# Nanobody substitutions against an SCP2 domain-containing protein

The target is the SCP2 domain-containing protein of *Adineta ricciae*.

Target sequence: MPQEDLKAQVAFAEINKRAQAQPTLVKKVGAVIVFDITKGGNVQQSWTVDGKQGTIYEGKPKEGATAQVTITVDDDDFIQLATGQANAPALFAKGKLKVKGNVMLAQKLSTLFKEQSKL

Starting nanobody, numbered sequentially along the chain: QVQLVESGGGLVQAGGSLRLSCAASRRIFDYFNMAWFRQAPGKEREFVAKILANGGSTTYGDSVKGRFTISRDKGKNTVYLQMDSLKPEDTAVYYCAARLGMFNLDYEENVAYWGQGTQVTVSS

A model of the two together, with the target as the first chain:
């Protein structure tokens, strides 16, 4: 029985804390986006960013919501993207970030992953 | 899930040196911005130093600049604070702090994970 801690679990937990403190951040996404996080090409866990309701949660969209974008990405690639250590267009060009649905809506995710440094 | 454990504190004479260590418990350590904070008796916790996950850039508080050096060993999931030319004013509990590299980590309220702290006492 594999018990795997995904790096995405830590990232989404921290994103969710930020979303709870600043609820408008998720609503600025404006779309329902699903992340299918893989290891070895197999989906391990999905997360839903519901930009219409302003919520983020594990799993597929809840009853009444329909994914407008589904992003499939390996856990290692995801955490590098979310922390600014990988470039999304480059991952997409290499086939490491797969987008199903409206790619233009996916571009709004930057409001969730990166914050300008204020060091 | 993510635990930070500080070590290396102790009693040292003014002008001396001490090296603090902060070990992280999880394999995602390479993606964390890491920092040191300190709290002297009767004072608020203050920023000491940080090192970013992306690019490894370092930043120091004004009172320690030139005397303290933060570094990390990604292979050992450890961050260090080398403290040189220590002064009695450096006496404090030193805390390791972390937040995933997609978020700012220079204010106490932005910290996601704290260690329990290690006491540094500098005698004159």

No experiment stands behind these structures or binding outcomes; all are computed predictions.

## Round 1: A53Y

Carrying A53Y, the nanobody is predicted to be a weaker binder than the starting design. Ala53 in CDR2 only grazes target Gln85, and the tyrosine variant has no reliable placement on the target. The ring may need more room than this site offers, so alanine stays.

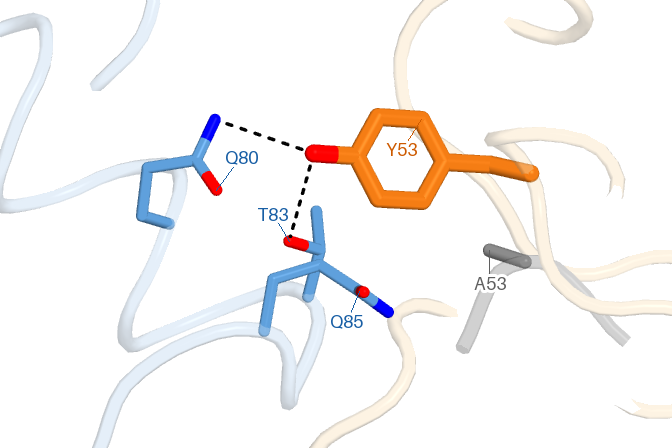
A53Y near target Gln80, Thr83 and Gln85, with the old side chain gray, the new one orange and target residues blue. Dashes in these pictures mark polar contacts in a single prediction; a bond that most other predictions lack is treated as absent in the text.

## Round 2: I28F+N110D

With I28F+N110D, the nanobody ends up binding better in the prediction. In CDR1, Phe28 lies against target Lys7 and Val10 as isoleucine did, perhaps covering their nonpolar surfaces more fully. Position 110 in CDR3 has no consistent contact before or after. Elsewhere, the backbones of binder Asp30 and Asn104 gain hydrogen bonds to target Gln85 and Glu115, respectively. Neither substitution can take sole credit, and both are carried forward.

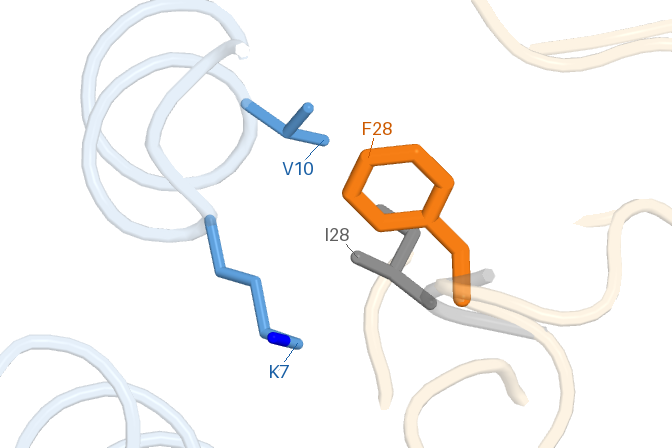
I28F beside target Lys7 and Val10.

## Round 3: N54T+V111E

All told, the N54T+V111E variant is expected to bind far more weakly than the best design so far. Asn54 in CDR2 hydrogen-bonds to the backbone of target Gly84 and rests on Gln85, while Val111 in CDR3 has no regular target partner. The variant cannot be placed with confidence. Threonine's branching or glutamate's charge could disturb either loop, and both are dropped.

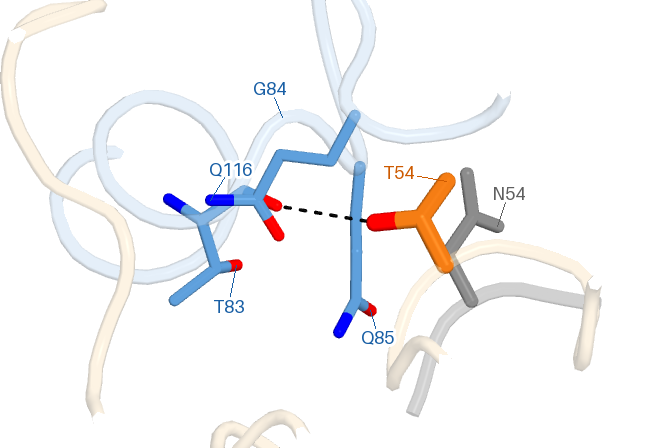
N54T with target Thr83, Gly84, Gln85 and Gln116.

## Round 4: Y31Q+N104D

Y31Q+N104D is a large predicted loss for binding and is discarded. Tyr31 in CDR1 sits against target Lys7 and Ile79, and Asn104 in CDR3 touches target Glu115, bonding to it through its own backbone. No dependable pose remains. Losing the aromatic surface could hurt, as could bringing an acid up to Glu115, but the pair does not separate these explanations.

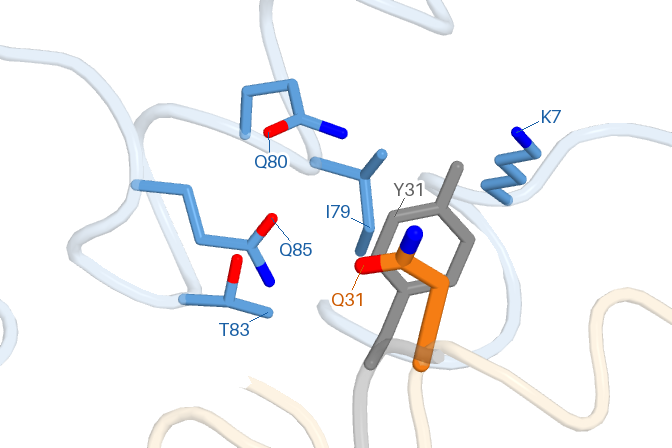
Y31Q among target Lys7, Ile79, Gln80 and Gln85.

## Round 5: A53Y+N54S

Following A53Y+N54S, the nanobody is predicted to bind far more weakly, and neither change is kept. Binder Ala53 and Asn54 meet the target's Gly84–Gln85 loop, whereas the variant has no trustworthy placement. Tyrosine is already unfavorable alone; the shorter serine may add to the cost, but it is not tested separately.

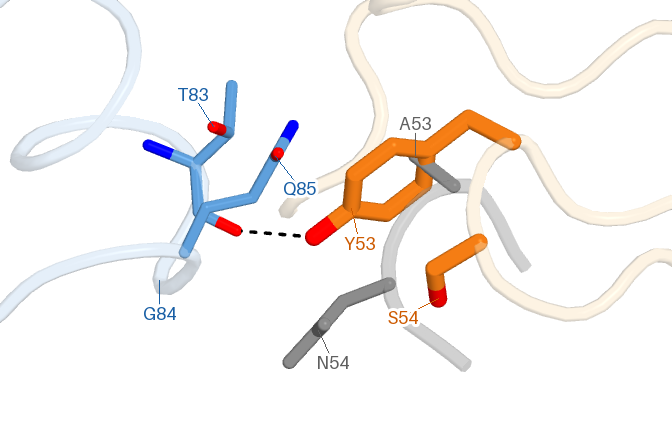
A53Y+N54S beside target Thr83, Gly84 and Gln85.

## Round 6: R27L

Predicted binding after R27L is on par with that of the best design so far. Arg27 in CDR1 contacts target Asp5 and hydrogen-bonds to its backbone, but also lies near the positive target Lys7. Leucine gives up these interactions, while binder Tyr31 picks up target Gln85. The lost bond and relieved repulsion may roughly cancel. Arginine stays.

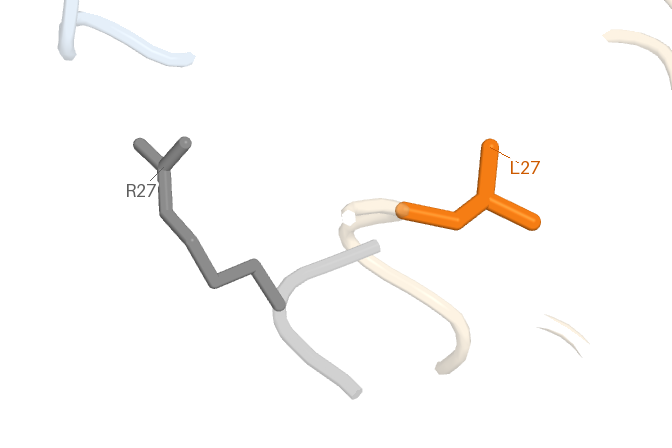
R27L, with the old binder superimposed on the new pose and no target residue near enough to draw.

## Round 7: R99K

Carrying R99K, the nanobody is predicted to bind more strongly than the best design so far. Arg99 in CDR3 forms a salt bridge with target Glu115, whereas lysine merely brushes target Glu14. Binder Phe103 and Asn104 also stop packing against Glu115. Lysine keeps the charge in a smaller end group, but these contacts do not explain the gain. R99K is carried forward.

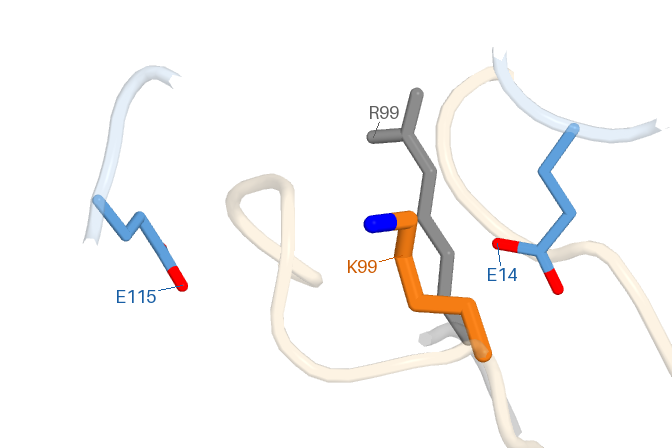
R99K with target Glu14 and Glu115.

## Round 8: F103R

As for F103R, the nanobody ends up with much worse predicted binding. Phe103 in CDR3 lies against Ile15 and Arg18 on a target helix; arginine instead meets target Glu115, and the pose moves. Binder Ala112 gains a backbone hydrogen bond to target Lys17, but CDR1 loses its bonds to target Asp5 and Gln85 and its contact with Gln80. The new charge seems to favor an arrangement that loosens CDR1, so phenylalanine stays.

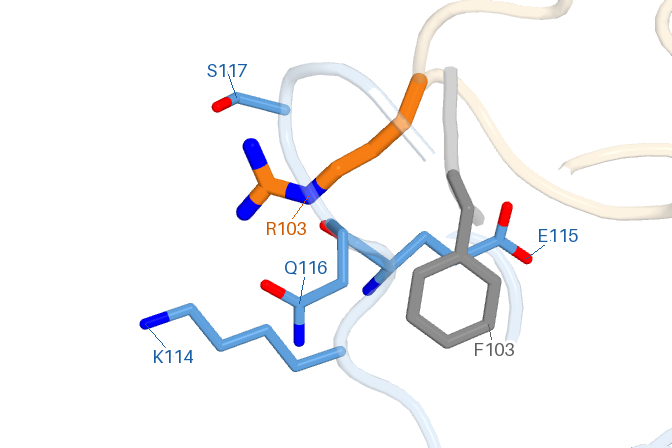
F103R near target Lys114 through Ser117, with the old binder superimposed on the new pose.

## Round 9: F32L

F32L is a predicted gain for binding. By this stage Phe32 in CDR1 has no persistent target contact, and leucine makes none either. The difference appears at binder Tyr113, which gains a hydrogen bond to target Glu14. The effect is presumably indirect, with a smaller hydrophobic side chain letting the loops settle differently. F32L joins the substitutions carried forward.

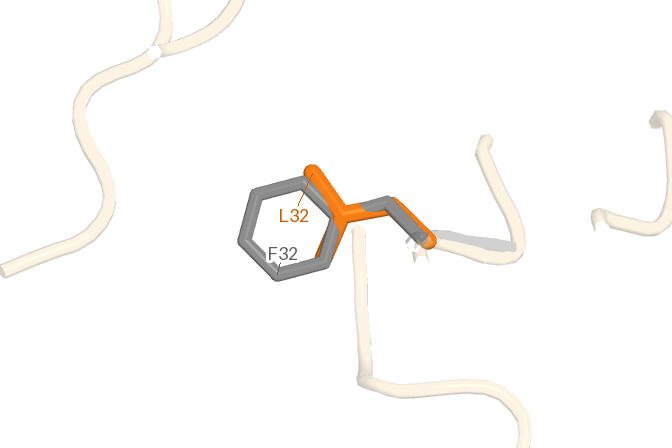
F32L, with no target residue close enough to show.

## Round 10: A53Y+L100N

Following A53Y+L100N, the nanobody is expected to bind far more weakly, and the pair is dropped. Leu100 in CDR3 nestles among target Val10, Ala11, Glu14 and Ile79, with its backbone bonded to Glu14. The variant finds no reliable pose. Polar asparagine probably suits this largely nonpolar patch poorly, although the blame may be shared with Tyr53, already unfavorable on its own.

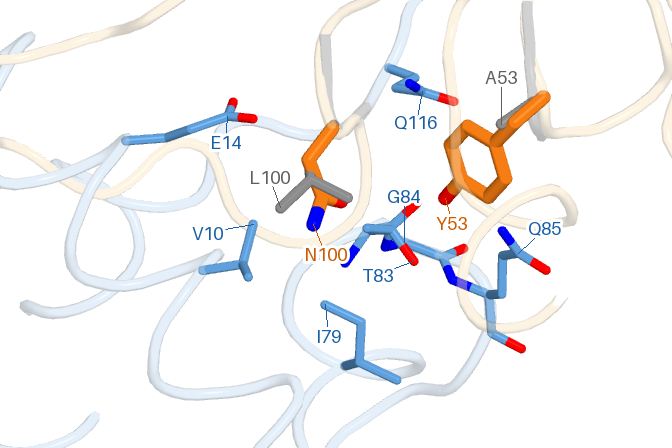
A53Y+L100N laid onto the earlier design's pose, with target Val10, Glu14, Ile79 and Gln85.

## Round 11: Y31P+L105S

Computed binding after Y31P+L105S is far worse than that of the best design so far. Binder Tyr31 contacts target Lys7, Ile79 and Gln80, while Leu105 in CDR3 has no lasting contact; the variant's placement is uncertain. Proline removes the ring and restricts the backbone, a plausible cause, though serine could also unsettle CDR3. Neither is kept.

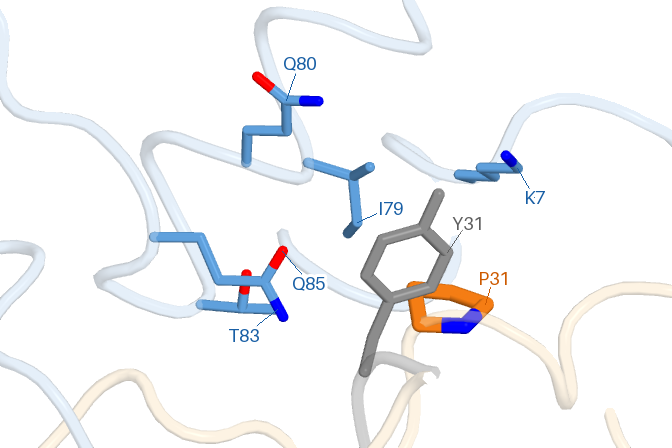
Y31P among target Lys7, Ile79, Gln80 and Thr83.

## Round 12: M102P

Carrying M102P, the nanobody is predicted to bind about as well as the best design so far. Met102 in CDR3 reaches target Ala11, Glu14, Ile15 and Ala82. With the compact proline the pose changes, and binder Pro102, Tyr31 and Leu100 all meet target Thr83. This repacking may compensate for the lost reach. Methionine stays.

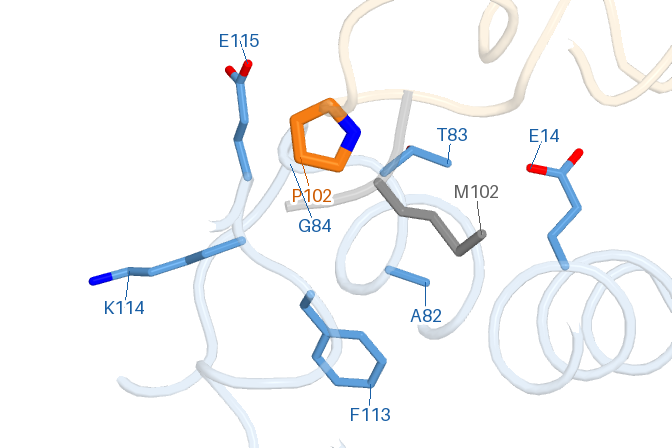
M102P with target Glu14, Ala82, Thr83 and Phe113.

## Round 13: N104G+Y107E

With N104G+Y107E, predicted binding ends up worse, and both CDR3 changes are dropped. Binder Tyr107 leans on target Arg18, which Asn104 just skims. Afterwards Gly104 grazes target Leu119, and Glu107 holds no contact despite a charge complementary to arginine. The cost could come from losing the ring against Arg18 or from glycine loosening the loop.

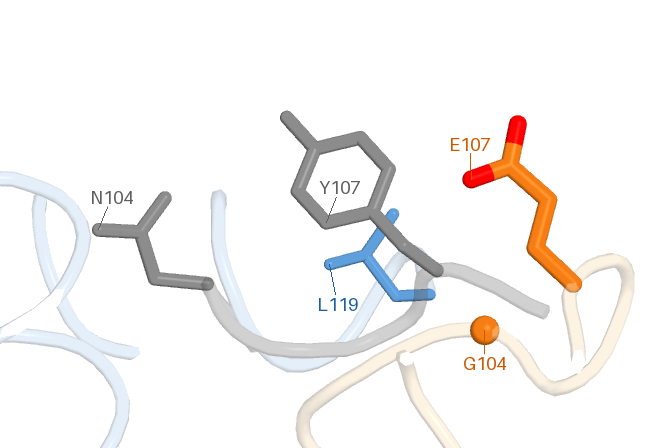
N104G+Y107E with target Leu119, the old binder superimposed on the new pose.

## Round 14: N54K

All told, the N54K variant binds no differently in the prediction. Binder Lys54 preserves asparagine's hydrogen bond to the target Gly84 backbone and rests on Gly84 instead of Gln85. Both side chains can donate to a carbonyl, which may explain the tolerance. Binder Lys99 also comes near the like-charged target Arg18. Asparagine is retained.

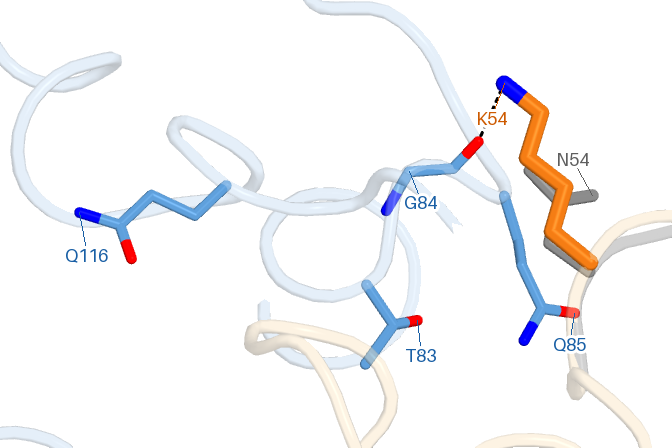
N54K beside target Thr83, Gly84, Gln85 and Gln116.

## Round 15: T58R+F103V

T58R+F103V is a predicted loss for binding and is not kept. Position 58 in CDR2 has no stable contact with either side chain. Binder Phe103 now only brushes target Leu112, Glu115 and Gln116, whereas valine contacts Lys114 and Glu115 and forms a backbone-to-backbone hydrogen bond with target Ala82. These added contacts do not account for the loss, and neither substitution is isolated.

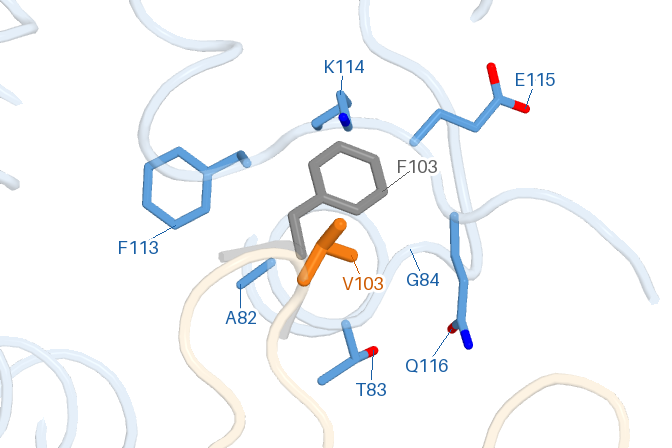
F103V with target Ala82, Lys114, Glu115 and Gln116.

## Round 16: L52W

Following L52W, the nanobody is modelled as binding more weakly. Neither leucine nor tryptophan at this CDR2 position engages the target consistently, so the contacts offer no explanation. The bulky indole might crowd the binder's own loops. Leucine stays.

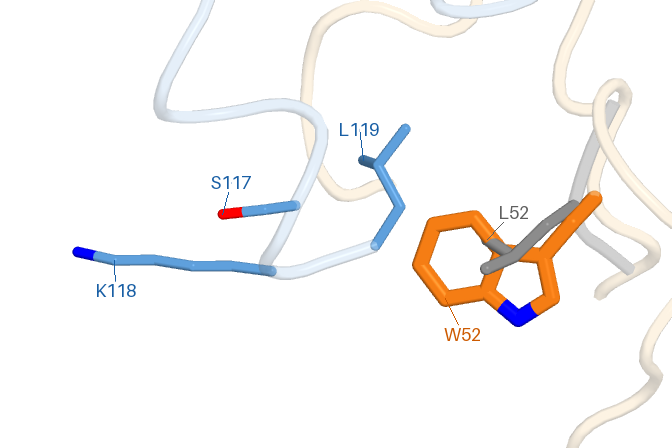
L52W with target Ser117, Lys118 and Leu119.

## Round 17: T58D

Predicted binding after T58D is on par with that of the best design so far, and threonine is retained. Neither side chain has a regular target partner. Binder Asn54 loses its bond to target Gly84 and its contact with Gln85, suggesting that these interactions are dispensable here.

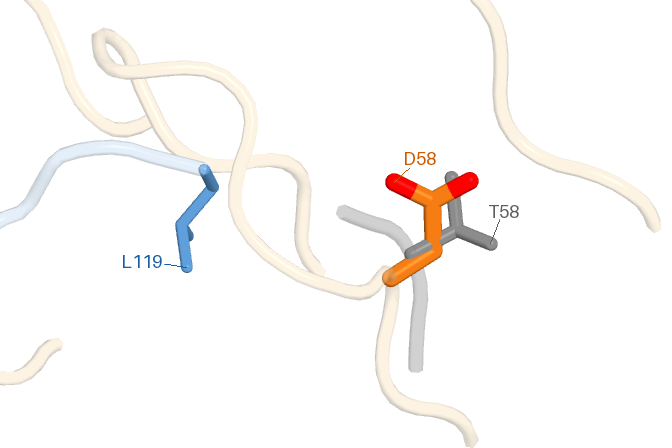
T58D with target Leu119.

## I28F+F32L+R99K+N110D

The best design overall emerges from round 9 and carries I28F+F32L+R99K+N110D. It is predicted to bind far better than the starting nanobody, with moderate confidence in the modelled interface.

Final sequence: QVQLVESGGGLVQAGGSLRLSCAASRRFFDYLNMAWFRQAPGKEREFVAKILANGGSTTYGDSVKGRFTISRDKGKNTVYLQMDSLKPEDTAVYYCAAKLGMFNLDYEEDVAYWGQGTQVTVSS

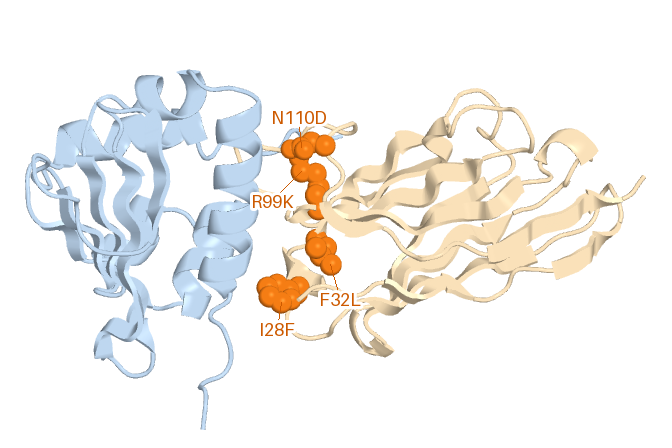
The whole final complex, with the target pale blue, the binder pale orange and side chains that differ from the start as orange spheres.

The predictions favor a binder that covers the target's helical surface with nonpolar side chains: aromatic Phe28 and Tyr31 over target Lys7, Val10 and Ile79, and aliphatic Leu100 and Met102 around target Ala11, although position 102 also accepts proline. Binder Tyr107 adds a ring against target Arg18. Hydrogen bonds surround this packing, from binder Leu100 and Tyr113 to target Glu14, from the Asp30 backbone to target Gln85, and from a donor at 54 to target Gly84. That last bond, like the one from Arg27 to target Asp5, can be lost without evident cost.

Leucine at binder position 32 and lysine at 99 are favored despite little direct contact. The predictions argue against tryptophan at 52, tyrosine at 53 and arginine at 103. On the weaker evidence of paired substitutions, they also discourage removing the rings at 31 and 107 or making position 100 polar.